Minibinder mutations against a DUF4325 domain-containing protein

The most distinctive feature of this site is a phenylalanine in a loop near the start of the target chain, a greasy aromatic ring among mostly polar and charged neighbors. The target is a DUF4325 domain-containing protein from an unclassified Pseudoalteromonas, and the binder is a minibinder of 88 residues. Every structure and every verdict below is computed; nothing here has been measured in a laboratory.

Target sequence: MIKLNLKDFSKSPFGRYKSDSKYSAEVFRDTILIPALLSNEHVELDLNGLDVELGSSFLEETFGGLVRSNKFSSTELTTRLTLVSDDSYDVKRIEKYITNASKSHQGFAAKMNR
Starting binder sequence: SSSVSAAEKAAREARLERMFAPLFPMLRELIQRVAENGEDPEAAMNFLSAMEEEFEDDKDDMSEETQERFLAQLQEEKERLQRAREAN

Here is the predicted structure of the unmutated complex.
């Protein structure tokens, strides 16, 4: 297990793509979160300690983007990724974004990691 | 949406205000670099566009009054960026 703290990436993450911000979802997802998931069976991601509330664009691109990457299934993420947050609304949105991305992704030849 | 309580709506709106508030100084710093040096106007434009996109994603969790206030702030920054680009 590895523990990641989002605040170590940025206390004010924002935006979807690296062109939007150095502290965007694409940057966090591709340089930190995906590598951690590829190198560890379990990742604990702590969302606390930020200076801002997390926006829908950042959360959807980060976590929906995990599914859209074709590297992880939504089912696999339920056992391999643990969210630590004092704000249940963030967790509910993240779970929804992962689920929604799985449904929207049905047109790809996505593989389950099994 | 009709199942969301007034207290929960207010809490969601307060979250959005806390999320957007620091973004405006960050955008203003990018615009200042454009104004002073012509530095990286594309970065400022992209950051502003990302804020507009976030607003569109979140506006249903805002009152009309808050929506109007954020739109006015975004428009003000857009005009600042335009002037900064014209000065270089």
């Amino acid at each position: 297990m590895i523990k990641l703290n989002l605040k170590d990436f940025s206390k004010s993450p924002f935006g979807r793509y690296k062109s939007d911000s150095k502290y965007s979802a694409e940057v966090f997802r591709d340089t930190i979160l995906i590598p951690a998931l590829l190198s560890n069976e379990h990742v604990e991601l702590d969302l606390n300690g930020l200076d801002v509330e997390l926006g829908s664009s950042f959360l959807e691109e980060t976590f929906g983007g995990l599914v859209r990457s074709n590297k992880f299934s939504s089912t696999e993420l339920t056992t391999r990724l643990t969210l630590v947050s004092d704000d249940s609304y963030d967790v509910k949105r993240i779970e929804k974004y992962i689920t929604n991305a799985s449904k929207s992704h049905q047109g790809f030849a996505a593989k389950m990691n099994r | 949406s009709s199942s969301v309580s007034a207290a929960e709506k207010a809490a969601r709106e307060a979250r959005l205000e806390r999320m957007f508030a620091p973004l405006f100084p960050m955008l203003r710093e990018l615009i200042q670099r454009v104004a002073e040096n012509g530095e990286d106007p594309e970065a400022a434009m992209n950051f502003l566009s990302a804020m507009e996109e976030e607003f569109e994603d979140d506006k249903d969790d805002m009152s009309e009054e808050t929506q109007e206030r954020f739109l006015a702030q975004l428009q003000e920054e857009k005009e600042r960026l335009q002037r900064a680009r014209e000065a270089n």

That phenylalanine is the target's F14. In the starting model, the binder's L23 on helix 1 and F47, A50, M51 and E54 on helix 2 all pack against it. Around it lie the target's acids D20, E53 and D87, its serines S19, S56 and S57, and its aromatic Y89. Each mutant below changes the binder only and is compared with the working design, the best one so far.

What does N46E, on helix 2, do to the starting design?

Prediction: N46E strongly underperforms in silico, so N46 stays. In the working design, N46 packs on the target's S19 and hydrogen-bonds to its backbone. E46 still hydrogen-bonds to S19 but sits near the target's D20. Two negative charges close together probably repel, which may explain the drop.

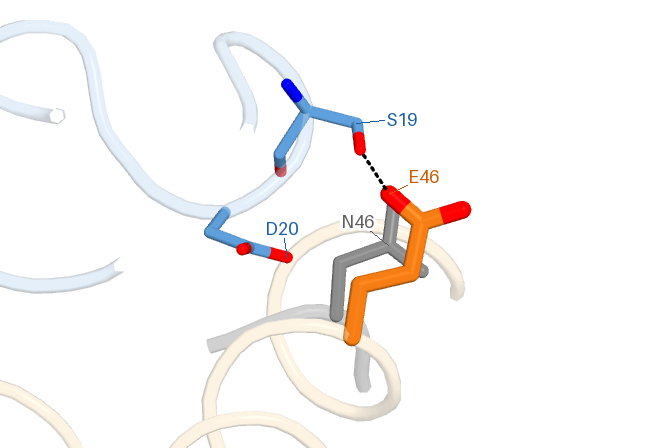
Close-up of N46E, with the old side chain gray, the new one orange and the target's S19 and D20 blue. Dashes in these pictures mark polar contacts in a single prediction; a bond that most other predictions lack is treated as absent in the text.

What if E54 on helix 2 loses its charge and a nearby loop residue changes too, as E54Q + D61S?

Prediction: Predicted affinity decreases, and neither mutation is kept. E54 packs on the target's F14 and G55 and hydrogen-bonds with S56 and S57; Q54 makes only slight contact with all four. D61 had little more than a glancing contact with Y89, and S61 has none. Losing the negative charge at 54 may weaken the hold on the serines, though the pair isn't separated.

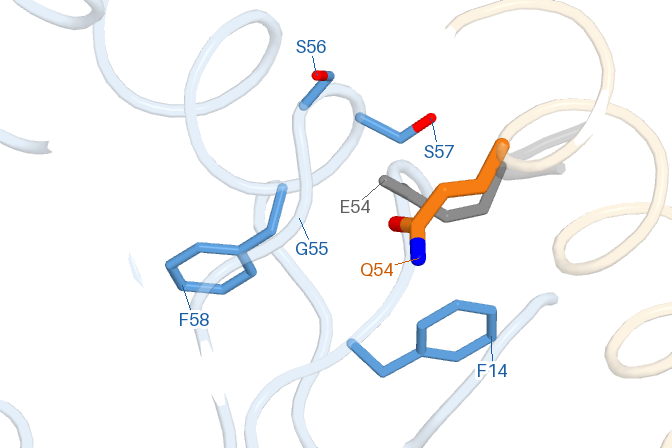
Close-up of E54Q, with the target's F14, G55, S56, S57 and F58.

Can lysine stand in for arginine on helix 1 while the loop residue turns greasy, in R12K + D61V?

Prediction: This mutant underperforms in silico, and the working design is unchanged. K12 still packs on the target's Y89, just as R12 does, while V61 loses the faint touch D61 had there. Elsewhere, the binder's E54 no longer packs on F14. These contacts don't show which mutation is responsible.

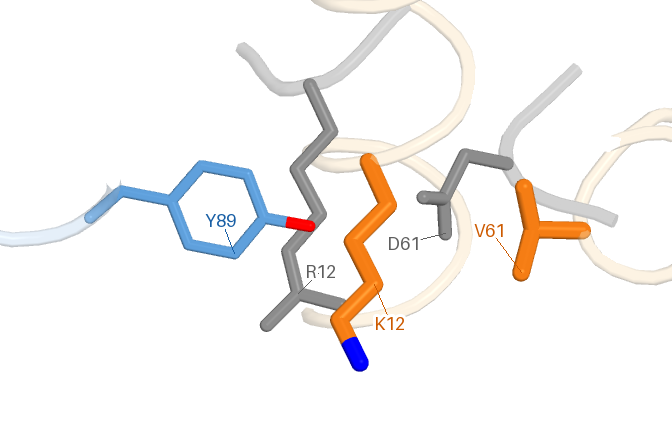
Close-up of R12K and D61V, with the target's Y89.

How does the F14 contact respond to L23K on helix 1 together with F47M on helix 2?

Prediction: Predicted affinity falls sharply, and both original residues remain. L23 packs on the target's F14, and F47 packs on F14 and S21. For the mutant, the model settles on no reliable placement, so its new contacts can't be read. A charged lysine is a poor match for a greasy ring, which may contribute, but the effect of F47M can't be told apart from it.

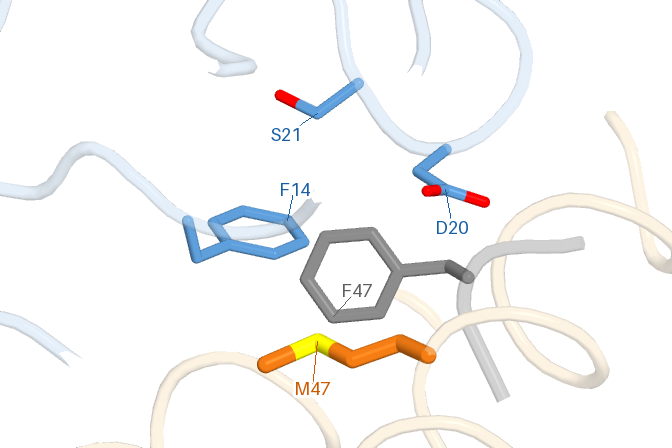
Close-up of F47M, with the target's F14, D20 and S21.

What is left if the F47 ring is cut back to a methyl group, as F47A alone?

Prediction: F47A underperforms the working design in silico, so F47 is retained. F47 packs on the target's F14 and S21, whereas A47 only grazes F14. The likely reason is size: alanine is too small to fill the space the ring occupied. Since this is a single mutation, the predicted loss belongs to it.

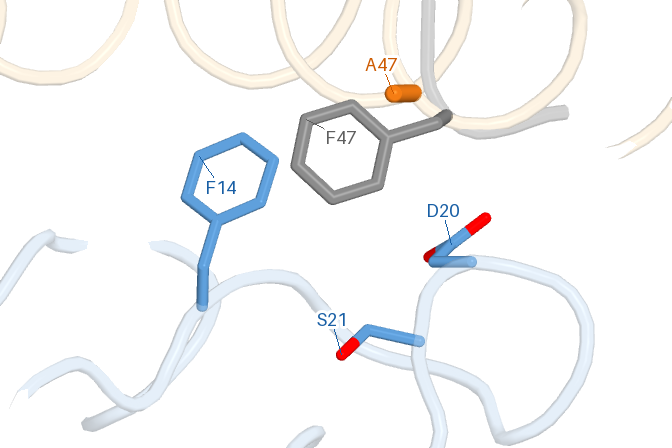
Close-up of F47A, with the target's F14, D20 and S21.

Could a longer, polar side chain at 23 help, tried as R12N + L23R on helix 1?

Prediction: The mutant ranks below the working design, and neither mutation carries forward. R23 actually gains contacts: it packs on the target's F14 and V52 and hydrogen-bonds to the backbone of P13 and E53. Meanwhile N12 barely reaches Y89, where R12 had packed. The shorter side chain at 12 may cost more than R23 gains, but the pair leaves that open.

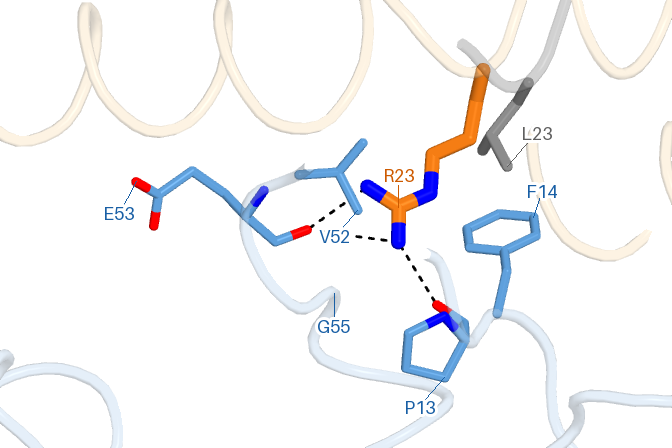
Close-up of L23R, with the target's P13, F14, V52, E53 and G55.

What follows from reversing a charge on helix 1 and placing a proline in helix 2, as R15E + A50P?

Prediction: Predicted affinity drops by a large margin, and the working design stands. R15 packs on the target's E53 and Y89 and forms a salt bridge with D87; A50 packs on F14 and D20. No trustworthy pose emerges for the mutant. An acid at 15 would face acids on the target, a plausible source of repulsion, but A50P may matter as much.

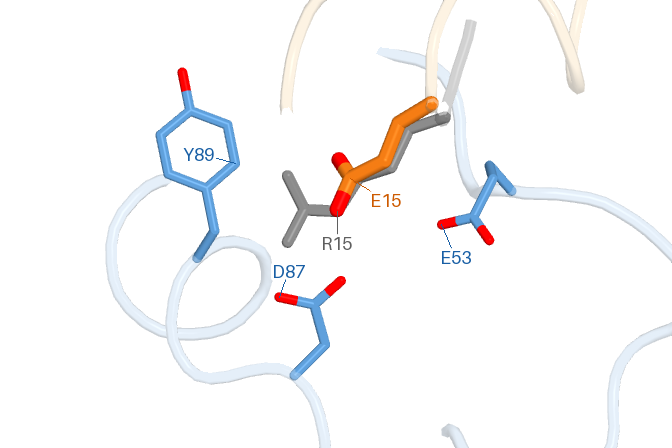
Close-up of R15E, with the target's E53, D87 and Y89.

Does a large, positive side chain at position 50 on helix 2, A50R, make better use of the target's D20?

Prediction: A50R does worse than the working design in silico, despite a richer set of local contacts. R50 packs on the target's F14, G15, R16, Y17 and D20 and forms a salt bridge with D20, but it also sits near the like-charged R16. The binder's E54 loses its packing on G55, and D57 and D58 lose hydrogen bonds to S57 and S56. The bulk of arginine may disturb these neighbors. A50 stays.

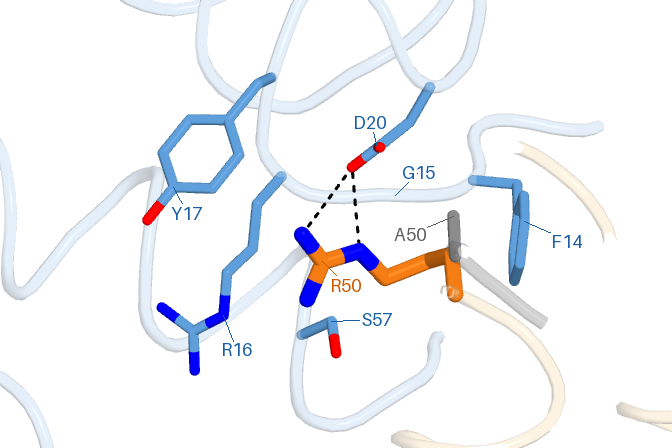
Close-up of A50R, with the target's F14, G15, R16, Y17, D20 and S57.

What if both helices gain an acid, through R18E on helix 1 and N46D on helix 2?

Prediction: This mutant falls far behind in silico, and neither mutation is adopted. R18 packs on the target's E53 and forms a salt bridge with it, while N46 packs on S19 and hydrogen-bonds to its backbone. The mutant's placement is too uncertain to read. Replacing R18 with an acid swaps an attraction to E53 for a likely repulsion, though N46D could share the blame.

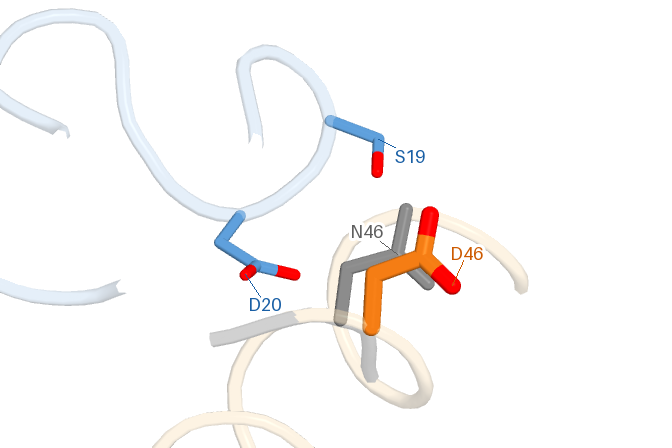
Close-up of N46D, with the target's S19 and D20.

How do a new acid and a new aromatic ring fare side by side on helix 1, in M19D + L23F?

Prediction: Predicted affinity decreases greatly, so M19 and L23 both stay. M19 packs on the target's E53 and G55, and L23 packs on F14. Again the model gives no dependable pose for the mutant. D19 would trade a greasy side chain for a negative charge near E53, a probable penalty; the part played by F23 remains unknown.

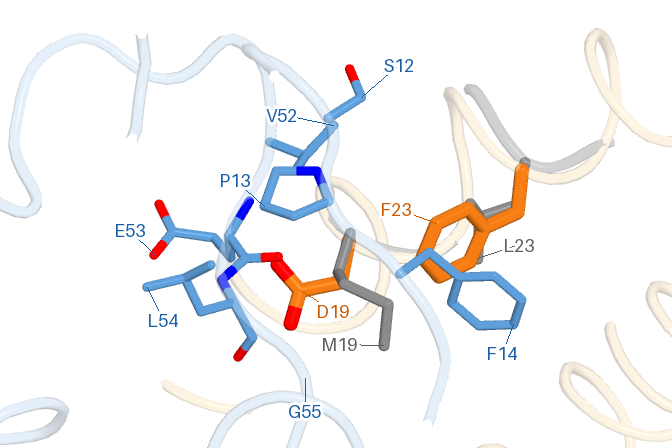
Close-up of M19D and L23F, the mutant laid onto the earlier design's pose, with the target's S12, P13, F14, V52, E53, L54 and G55.

Is it enough to make two mild changes on helix 2, A50S + E53T?

Prediction: No, the mutant strongly underperforms in silico, and the working design holds. S50 keeps the packing on the target's F14 and D20 and adds a hydrogen bond to D20. T53 removes a negative charge that sat close to D20, but offers only a light touch on S57. The binder's R15 also comes near the like-charged R93. These contacts don't account for so large a drop.

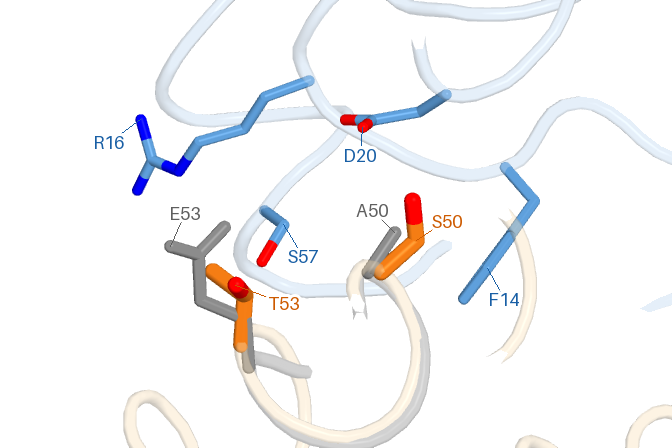
Close-up of A50S and E53T, with the target's F14, R16, D20 and S57.

What happens when the acid at 54 on helix 2 is kept but shortened, as E54D?

Prediction: E54D lowers the predicted affinity, and E54 remains. D54 still packs on the target's G55 and hydrogen-bonds to S57 and its backbone, but it loses the packing on F14 and the hydrogen bond to the backbone of S56. The shorter side chain probably reaches less of the site. The binder's A50 also stops packing on D20.

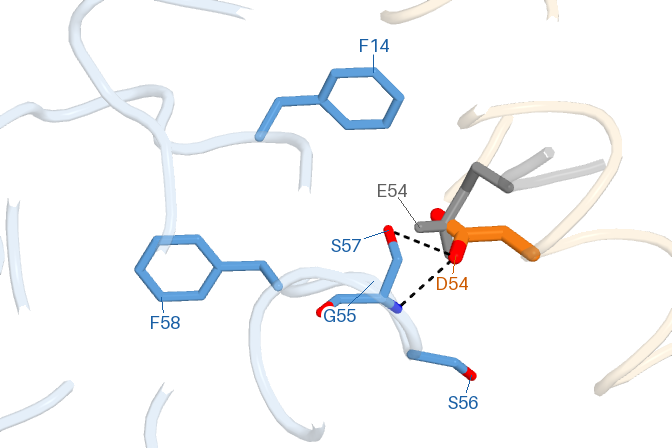
Close-up of E54D, with the target's F14, G55, S56, S57 and F58.

What if helix 2 gives up one side chain and lengthens another, with N46G + D58E?

Prediction: The mutant outperforms the working design in silico, and both mutations carry forward. G46 only brushes the target's S19 and D20, so N46's hydrogen bond to the backbone of S19 is gone. E58 keeps D58's hydrogen bond to S56, adds one to the backbone there and forms a salt bridge with R93. That new pairing of opposite charges may help, but the two mutations aren't separated.

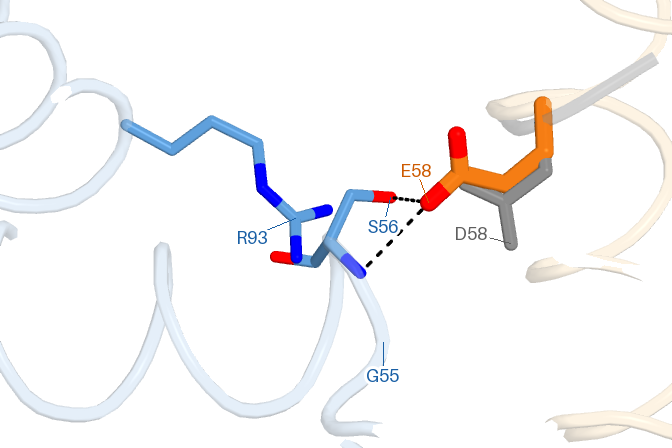
Close-up of D58E, with the target's G55, S56 and R93.

Now that G46 and E58 are in place, what does reversing the charge at 53 on helix 2 do, as E53R?

Prediction: Predicted affinity increases, and R53 joins the working design. E53 sat close to the target's D20 with the same charge; R53 forms a salt bridge with D20 and packs on Y17. Some contacts elsewhere are lost, including the packing of the binder's E54 on G55. Turning a repulsion into an attraction is the likely reason for the gain, which belongs to this mutation alone.

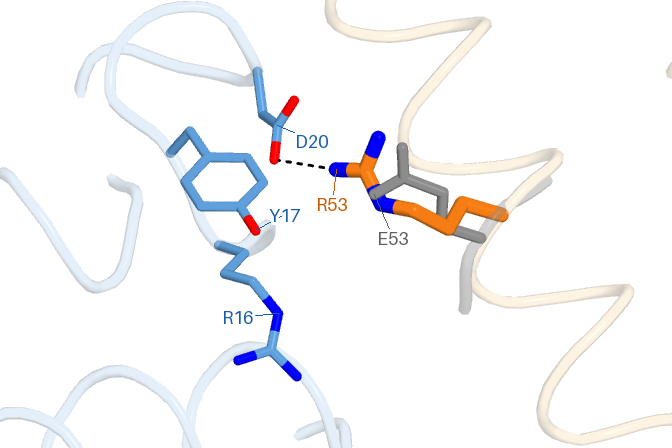
Close-up of E53R, with the target's R16, Y17 and D20.

Would the same reversal suit the next turn of helix 2, as E58R?

Prediction: E58R does far worse than the working design in silico, so E58 stays. R58 retains a hydrogen bond with the target's S56, but now lies close to R93, which carries the same positive charge. Repulsion there is a reasonable explanation, and as a single mutation it ties the loss to position 58.

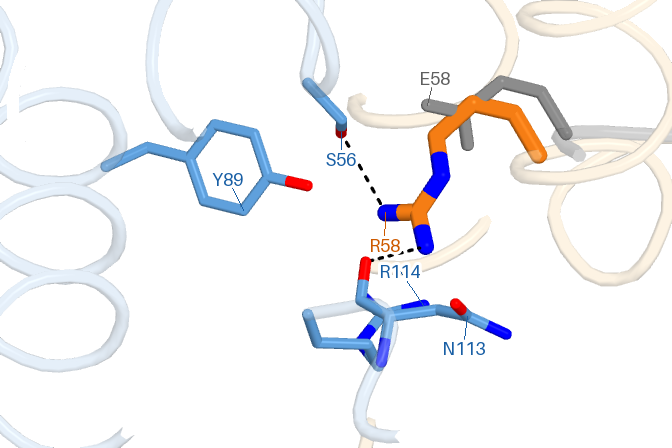
Close-up of E58R, with the target's S56, Y89, N113 and R114.

Can a ring with a hydroxyl replace L23 on helix 1 while helix 2 takes a glycine, in L23Y + D57G?

Prediction: This mutant underperforms in silico, and neither mutation is kept. Y23 packs on the target's F14 and V52 and hydrogen-bonds to the backbone of S12 and P13. G57 loses the slight contact D57 had with S57, and the binder's M26 no longer packs on S12. The added contacts at 23 don't explain the lower rank, and the pair hides which mutation matters.

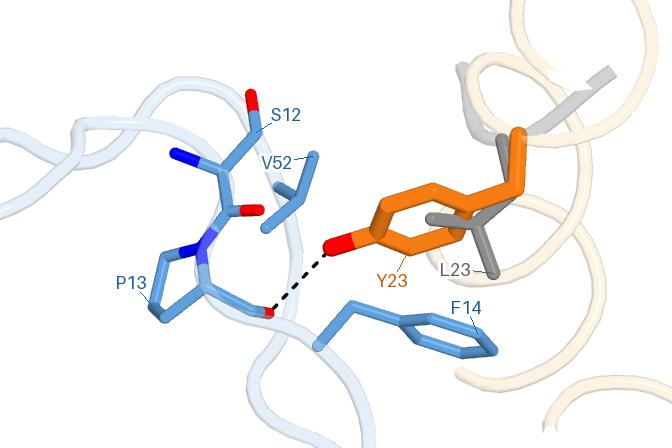
Close-up of L23Y, with the target's S12, P13, F14 and V52.

What does helix 1 gain or lose from P22V + R28Q?

Prediction: The mutant outperforms the working design in silico, and both mutations are adopted. V22 packs on the target's V52 as P22 did, and position 28 has no steady target contact before or after. Elsewhere, the binder's R12 packs on Y89, though near the like-charged K92, and R15 packs on E53. The contacts at the mutated positions don't explain the improvement.

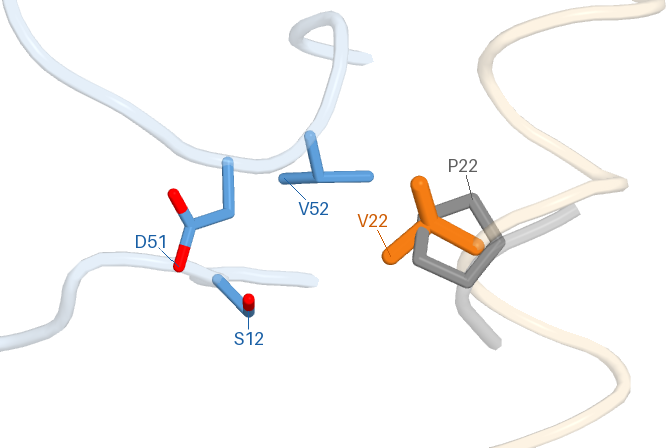
Close-up of P22V, with the target's S12, D51 and V52.

Does an extra acid at the loose front end, S2E, change anything?

Prediction: S2E leaves the predicted affinity about where it was, and the working design keeps S2. Neither S2 nor E2 has a steady contact with the target. The binder's R12 is no longer close to the target's K92, but this shift brings no clear benefit. A residue this far from the interface would be expected to have little direct effect.

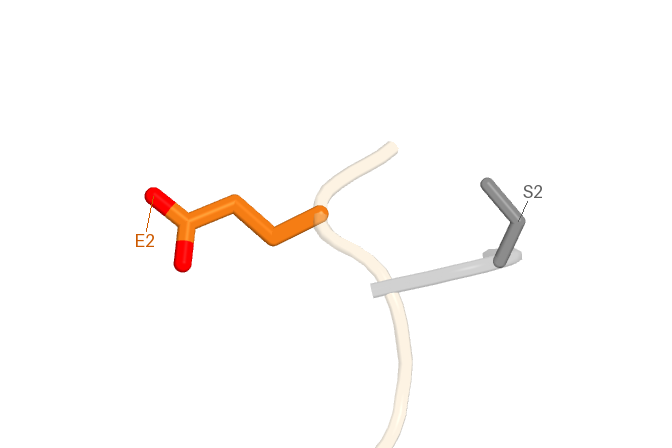
Close-up of S2E, with the old binder laid onto the new pose and no target residue close enough to be drawn.

The best design overall therefore carries P22V, R28Q, N46G, E53R and D58E, and its predicted affinity is far above that of the starting design.

Best binder sequence: SSSVSAAEKAAREARLERMFAVLFPMLQELIQRVAENGEDPEAAMGFLSAMEREFEDEKDDMSEETQERFLAQLQEEKERLQRAREAN

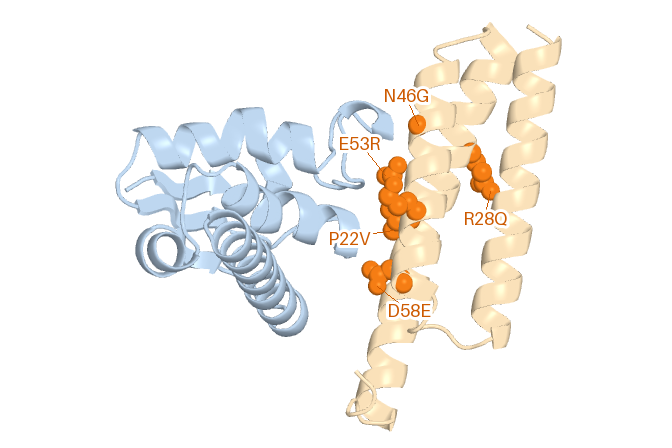
The whole complex, with the target pale blue, the binder pale orange and the side chains that differ from the start shown as orange spheres.

So what does this target want from a binder? Around F14, the predictions favor greasy side chains at 23, 47 and 51 and a small one at 50. F47A shows on its own that lost bulk hurts, and A50R that a salt bridge with D20 doesn't make up for a poor fit. Every replacement tried at L23 ranks lower, but always with a partner mutation.

Charge should complement the target position by position. The model favors arginine at 15 and 18, facing the acids E53, D87 and D90, although the reversals there were tested only in pairs. Arginine at 53 suits D20, while an acid at 46 is best avoided. Glutamate at 58 suits R93, and arginine there is strongly disfavored.

At 54, glutamate's length and charge both appear useful beside S56 and S57: shortening it alone lowers the ranking, and neutralizing it does so alongside D61S. R12 is worth keeping against Y89, with the caution that its replacements were also paired. Valine at 22 is compatible with V52, though its own contribution is unresolved. More contacts alone are not a safe guide, since several mutants gain them and still rank lower.